# Side-chain swaps in an antibody Fv against a heavy-metal-associated domain

The starting design is an antibody Fv that sits across the loops and neighbouring strands of a heavy-metal-associated domain-containing protein from Eubacteriales. All structures and binding effects here come from computation, not experiment.

Target: MQKKFKIEVDCANCAAKIETAIKALPGVKNASVSFMAQKLLLEADDDKFDAVLKDAVKTAKKVEPDFEIEL

Starting design: VH: QVQLVQSGGGLVQPGGSLRVSCAASGFTLSDYTMDWVRQAPGKGFEWVGRSRRERSGFTTEYAASVRGRFTISRHTSEDLLYLELNTVKTEDTAVYFCARNTQMKSPSGNVSFALDIWGQGTMVTVSS VL: DIQMTQSPSSVSASVGDRVIITCRASQGINSLLAWYQQKPGRAPRLLIYDASNLQSGVPSRFSGRGSGTEFTLTINSLQPEDFATYYCQQGYDRPRTFGGGTKVEIK

Computed backbone of the complex, before any changes:
Amino acid sequence: MQKKFKIEVDCANCAAKIETAIKALPGVKNASVSFMAQKLLLEADDDKFDAVLKDAVKTAKKVEPDFEIEL
Amino acid sequence: QVQLVQSGGGLVQPGGSLRVSCAASGFTLSDYTMDWVRQAPGKGFEWVGRSRRERSGFTTEYAASVRGRFTISRHTSEDLLYLELNTVKTEDTAVYFCARNTQMKSPSGNVSFALDIWGQGTMVTVSS
Amino acid sequence: DIQMTQSPSSVSASVGDRVIITCRASQGINSLLAWYQQKPGRAPRLLIYDASNLQSGVPSRFSGRGSGTEFTLTINSLQPEDFATYYCQQGYDRPRTFGGGTKVEIK
């Protein structure tokens, strides 16, 4: 399963750090955090997607506390 | 018709305190991250800090030069933004601007952030 | 912090001249650069965002270009209302930083 989410991050370097951290998480098949588009792309197995998404959001907020996402 | 109107400021002794206010009209202040930027006489600009929009919980961030001495706050039911300057130093002498930090979208769809609306500025003079 | 260096610090020009102002970043900032105009005793005005896009209400004689570390603001056919100081600002990383300014004066 692959989904895109609207995000807000106001620092391009911050977006790059978040992407790197999400890509390292267990169960992530693909991820991108685009500063230019203000979007998170996440791919994971269908049966694990919600758990992986929760981990990704938690990780993003740990890296950048002001990270916003529209779920 | 969108504007930011500032008030407060003036003369203060080193070690003293004062508050600068910024009022929004024509837009809802709580929808926007708001920055404070200062300009020392005859100099360029220094970013001071910001208060993030309501969706981000109004969290704040400060430049290292003012951290622990300045406080940014908002009035919860008014379109008001405050900068409180405490324990001021002579190097804090500047015109202080509030500015709206806005997500800009290019014709190609690229996003960036810029300060699209500025208040008129408030002079703060720190002198013994 | 990302240092922004503007040149020249000032330029004397006549109405109708073409003026070019340069801004350099101490590291790559992609296209994440804004230009502001400030007249004496006034608040700055946003001219250009994302290196090359004119803000609403800005005359087409203003143009911006560049990416990475080097950027220019061009004023084609300078007008009396364009005598001001111009500042660049990077939007790539924290803290946001500004160039030192370029003053455009009447010759």

Numbering runs sequentially along each chain. Binder residues are marked HC (heavy chain) or LC (light chain), and unmarked residues belong to the target.

Arginines from HC CDR2 and LC CDR3 face an acidic patch that includes Glu8, Asp10, Glu64, Asp66 and Glu68. HC CDR3 reaches Phe35, Met36 and Gln38, while LC CDR3 also meets the helix at Ala12 and Asn13. Each trial is compared with the reference, the best design so far.

## Trial 1: HC Lys52, HC Met113, LC Glu50

Lysine goes in place of HC Arg52, which pairs with Asp66, and glutamate in place of LC Asp50, which grazes Met36. Methionine replaces HC Phe113, whose ring rests on Glu8, Val9, Asp10, Phe35 and Gln38.

The variant is predicted to bind worse. HC Lys52 bridges to Asp10 and Asp66, and LC Glu50 reaches Met36, but HC Met113 finds no stable contact. Losing the broad ring is the likeliest cost.

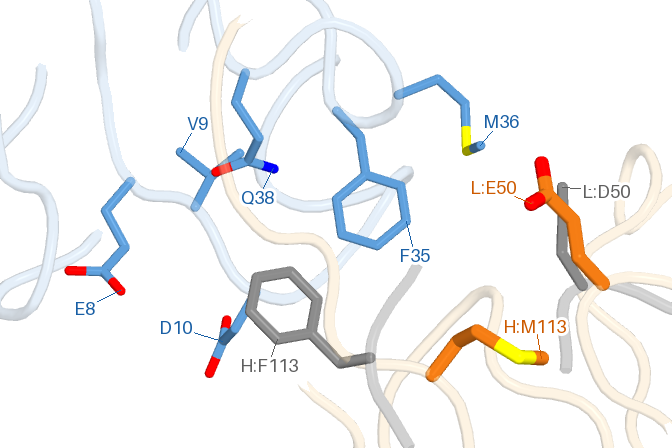
HC Met113 and LC Glu50 near Glu8, Asp10, Phe35 and Met36, with old side chains gray, new ones orange and target residues blue. Each close-up shows one of several predicted models, with close polar atoms joined by dashes; a bond that most other predictions lack is treated as absent in the text.

## Trial 2: HC Asn113, LC Ile94

Asparagine goes in place of HC Phe113, and isoleucine in place of LC Arg94, which forms salt bridges with Asp10, Glu64 and Asp66.

The pair is predicted to be severely damaging, and the complex cannot be modelled reliably. Losing the ring, the charge or both could be responsible.

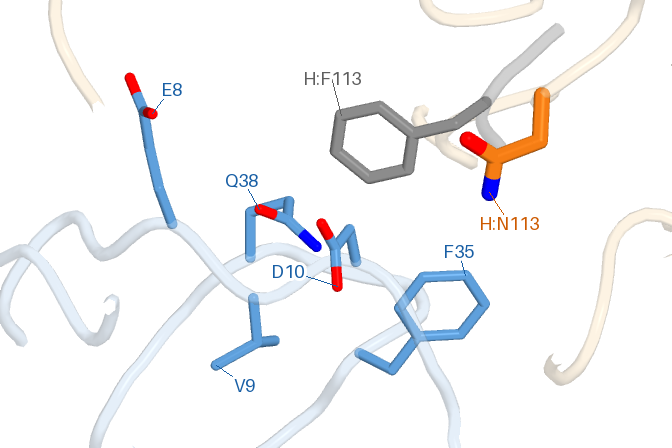
HC Asn113 in place of phenylalanine, with Glu8, Val9, Asp10, Phe35 and Gln38.

## Trial 3: HC Gly111, LC Tyr96

HC Val111, which lies against Met36 and Gln38, becomes glycine. LC Arg96, hydrogen-bonded to the Asp10 backbone, becomes tyrosine.

These swaps are predicted to be tolerated, without gain, so the reference stays. HC Gly111 keeps a main-chain bond to Met36, which needs no side chain. LC Tyr96 only brushes Asp10, but the pose shifts and HC Arg50 takes up the backbone bond, perhaps compensating.

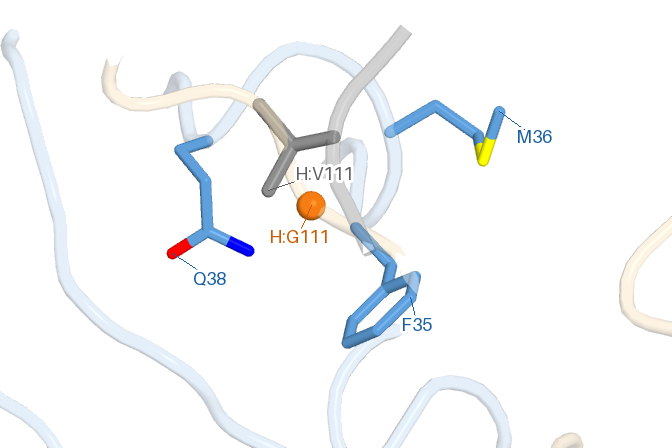
HC Gly111 in place of valine, with Phe35, Met36 and Gln38.

## Trial 4: LC Phe91, LC Val94

Phenylalanine goes in place of LC Gly91, which skims Asp10, and valine in place of the salt-bridging LC Arg94.

This is expected to be a far weaker binder, with no dependable pose. Valine cannot balance the acids, and a ring may not fit where glycine sat.

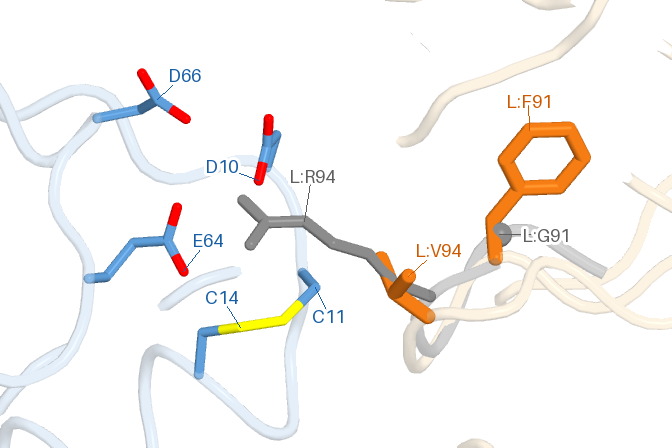
LC Phe91 and LC Val94 with Asp10, Glu64 and Asp66.

## Trial 5: HC Gln52, LC Lys91, LC Ser92

Glutamine replaces HC Arg52, the partner of Asp66, and lysine replaces LC Gly91 beside Asp10. Serine goes in place of LC Tyr92, which leans on Ala12 and Asn13 and bonds to their backbone.

Binding is predicted to be much worse, and the placement is uncertain. A lost salt bridge, a lost ring or crowding at the former glycine could each contribute.

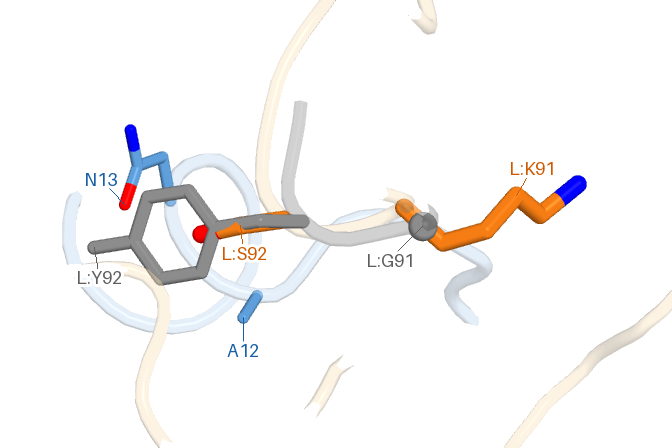
LC Ser92 and LC Lys91 with Ala12 and Asn13.

## Trial 6: HC His56, HC Leu109

Histidine goes in place of HC Ser56, which hydrogen-bonds to Glu68, and leucine in place of HC Gly109, at the edge of Met36.

The combination is predicted to be advantageous and becomes the reference. HC His56 keeps a bond to Glu68 while lying against Pro65 and Asp66. HC Leu109 covers Met36 as HC Asn110 and HC Val111 let go of it. Both swaps plausibly bury more surface, though their shares cannot be separated.

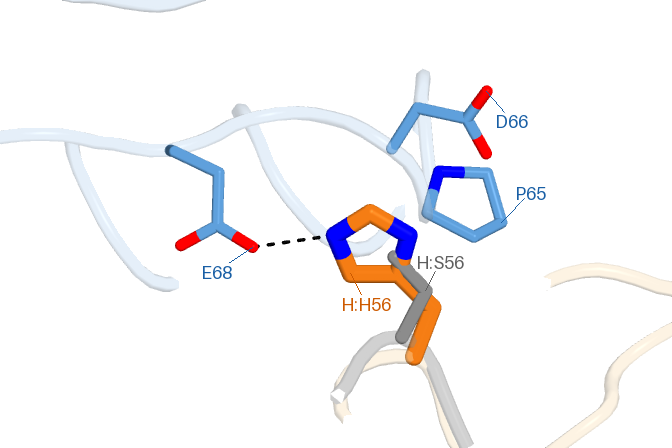
HC His56 with Pro65, Asp66 and Glu68, the old binder laid onto the new pose.

## Trial 7: HC Ser50, LC Thr32, LC Asn94

HC Arg50, now paired with Asp10 and Asp66, becomes serine. LC Leu32, against Phe35, becomes threonine, and LC Arg94, amid the acids, becomes asparagine.

The set is predicted to be very harmful and yields no trustworthy pose. Stripping positive charge from around Asp10 and Asp66 is a probable cause.

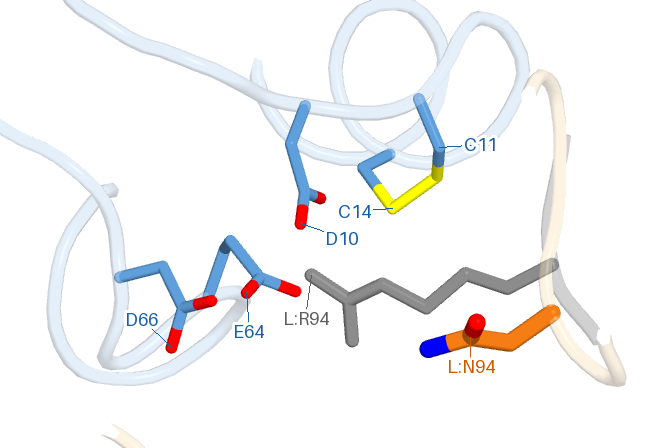
LC Asn94 with Asp10, Glu64 and Asp66, the variant laid onto the earlier pose.

## Trial 8: HC Trp52, HC Ser53, LC Asn93

Tryptophan goes in place of HC Arg52, which contacts Pro65 and Asp66, and serine in place of HC Arg53, now only grazing Glu8. Asparagine replaces LC Asp93, which bonds to the Asn13 backbone.

A much weaker binder is expected, again without a reliable structure. The bulky, neutral indole may suit Asp66 poorly, but it is not tested alone.

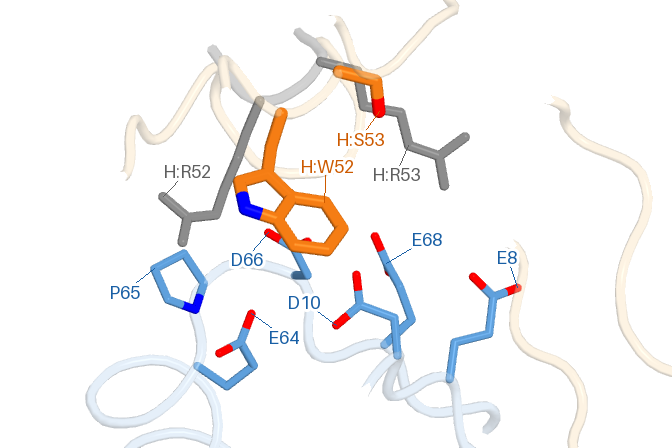
HC Trp52 and HC Ser53 with Glu8, Pro65, Asp66 and Glu68, the variant laid onto the earlier pose.

## Trial 9: HC Arg103, HC Trp113

Arginine goes in place of HC Gln103, which hardly reaches Glu8, and tryptophan in place of HC Phe113, which in this reference rests only on Asp10.

The design is predicted to bind better, and both swaps carry forward. HC Arg103 forms a salt bridge with Glu8, and HC Trp113 spans Glu8, Val9 and Asp10. Matched charge and a wider ring apparently outweigh HC Leu109 slipping off Met36.

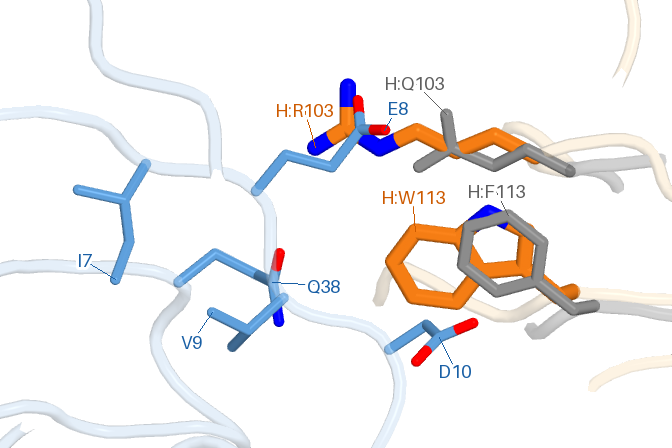
HC Trp113 and HC Arg103 with Glu8, Val9 and Asp10.

## Trial 10: HC Met59, LC Tyr94

Methionine replaces HC Thr59, just touching Pro65. Tyrosine replaces LC Arg94, which holds its acidic partners and lies against Cys11 and Cys14.

The predicted effect is damaging. HC Met59 settles on Pro65, but LC Tyr94 merely brushes Asp10 and Cys11. The added packing seemingly cannot repay the lost salt bridges.

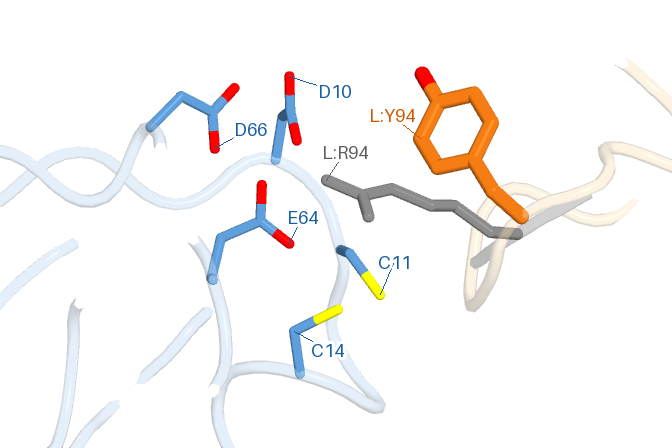
LC Tyr94 in place of arginine, with Asp10, Cys11, Glu64 and Asp66.

## Trial 11: LC Trp92, LC Glu93

Tryptophan goes in place of LC Tyr92, now against Ala12 and Phe35, and glutamate in place of LC Asp93, bonded to the Asn13 backbone.

The swaps are predicted to be harmless but no improvement, and are not kept. LC Trp92 retains the main-chain bond to Ala12 and extends to Met36, while LC Glu93 loses the bond to Asn13. Gain and loss may cancel.

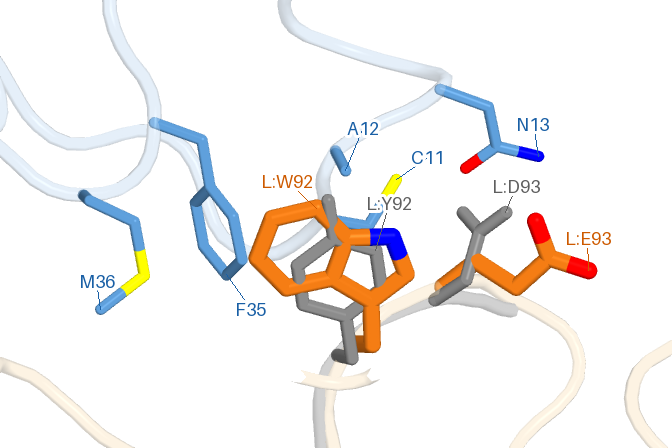
LC Trp92 and LC Glu93 with Ala12, Asn13, Phe35 and Met36.

## Trial 12: HC Ser56, HC Arg113, LC Tyr94

HC His56, bonded to Asp66 and Glu68, returns to serine. Arginine goes in place of HC Trp113, which covers Glu8 to Asp10, and tyrosine in place of the salt-bridging LC Arg94.

This variant is predicted to bind far worse. HC Ser56 bonds to Pro65 and Asp66 but leaves Glu68, and LC Tyr94 rests only on Cys11. HC Arg113 scarcely meets Asp10, suggesting that charge cannot stand in for a ring here.

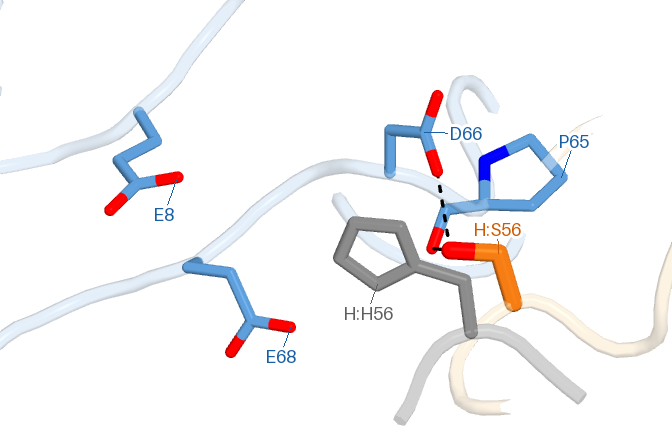
HC Ser56 in place of histidine, with Pro65, Asp66 and Glu68.

## Trial 13: HC Tyr52, HC Phe55

Tyrosine replaces HC Arg52, now bridging to Glu64 and Asp66, and phenylalanine replaces HC Arg55, which pairs with Glu68.

Together they are predicted to be strongly harmful. HC Tyr52 lies on Pro65 and Asp66, and HC Phe55 on Glu68. Contact survives without the salt bridges, so charge is probably what these positions contribute.

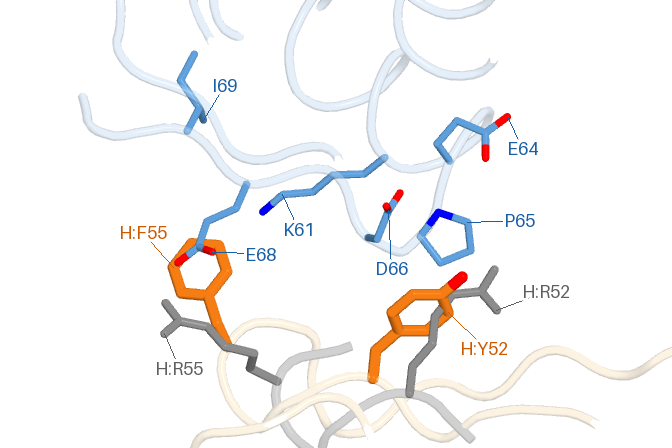
HC Tyr52 and HC Phe55 with Glu64, Pro65, Asp66 and Glu68.

## Trial 14: HC Phe101, LC Arg30, LC Thr31

Phenylalanine goes in place of HC Asn101 and threonine in place of LC Ser31, neither of which has a lasting target contact. Arginine replaces LC Asn30, which touches Met36.

The result is expected to be a stronger binder and becomes the reference. HC Phe101 lies against Asp10, while HC Val111 and HC Trp113 gain Phe35. LC Arg30 only skims Ala12 and Phe35, and LC Thr31 stays clear. Tighter HC CDR3 packing is a plausible explanation, though no swap is isolated.

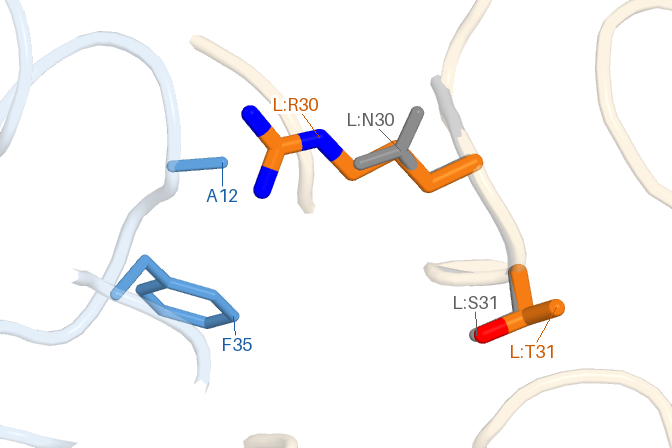
LC Arg30 and LC Thr31 with Ala12 and Phe35, the old binder laid onto the new pose.

## Trial 15: HC Lys53, HC Asn57

Lysine goes in place of HC Arg53, now paired with Glu8 and Glu68, and asparagine in place of HC Gly57, which makes no stable contact.

Predicted binding is essentially unchanged, and the reference stands. HC Lys53 preserves the salt bridges, so either positive side chain seems to serve. HC Asn57 remains off the target.

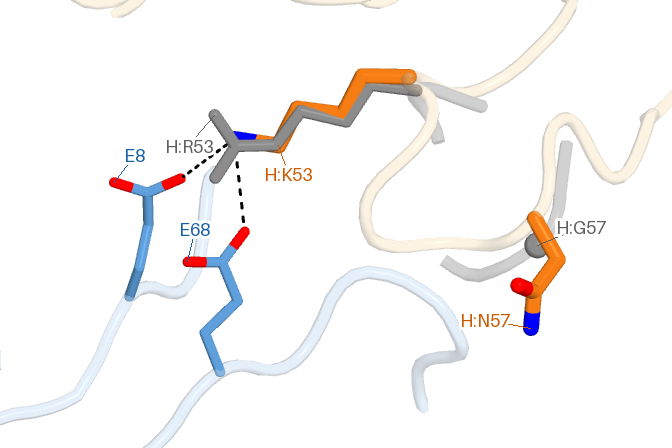
HC Lys53 and HC Asn57 with Glu8 and Glu68.

## The resulting design

The best design comes from trial 14 and carries HC His56, HC Phe101, HC Arg103, HC Leu109, HC Trp113, LC Arg30 and LC Thr31. It is predicted to bind far better than the start, with a confidently modelled interface.

Final design: VH: QVQLVQSGGGLVQPGGSLRVSCAASGFTLSDYTMDWVRQAPGKGFEWVGRSRRERHGFTTEYAASVRGRFTISRHTSEDLLYLELNTVKTEDTAVYFCARFTRMKSPSLNVSWALDIWGQGTMVTVSS VL: DIQMTQSPSSVSASVGDRVIITCRASQGIRTLLAWYQQKPGRAPRLLIYDASNLQSGVPSRFSGRGSGTEFTLTINSLQPEDFATYYCQQGYDRPRTFGGGTKVEIK

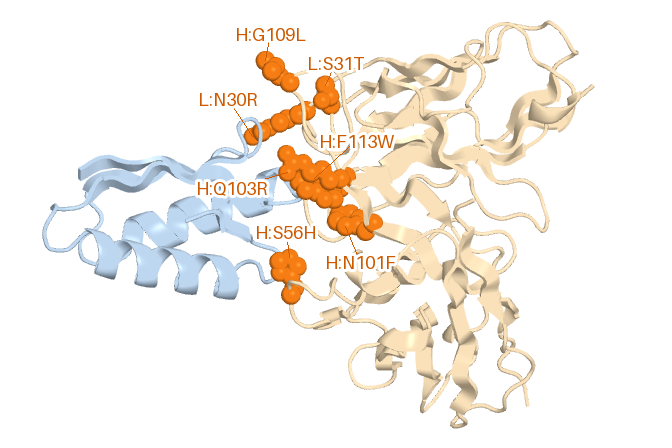
The whole final complex, with the target pale blue, the binder pale orange and side chains that differ from the start as orange spheres.

## What this target wants from a binder

The predictions favor positive charge across the acidic patch: LC Arg94 among Asp10, Glu64 and Asp66, HC Arg50 and HC Arg52 at Asp66, HC Arg55 at Glu68, HC Arg103 at Glu8, and arginine or lysine at HC 53.

They also favor rings alongside those charges: a large aromatic at HC 113 over Glu8 to Asp10 and Phe35, phenylalanine at HC 101, histidine at HC 56 to combine packing with hydrogen bonding, and tyrosine or tryptophan at LC 92 against Ala12. HC 111 and LC 96 appear more forgiving.

Avoid replacing LC Arg94 or HC Arg52, removing the ring at HC 113, or putting bulk at LC 91. Every variant that does so is predicted to bind worse, although these swaps always come with others, so the evidence is the recurring pattern.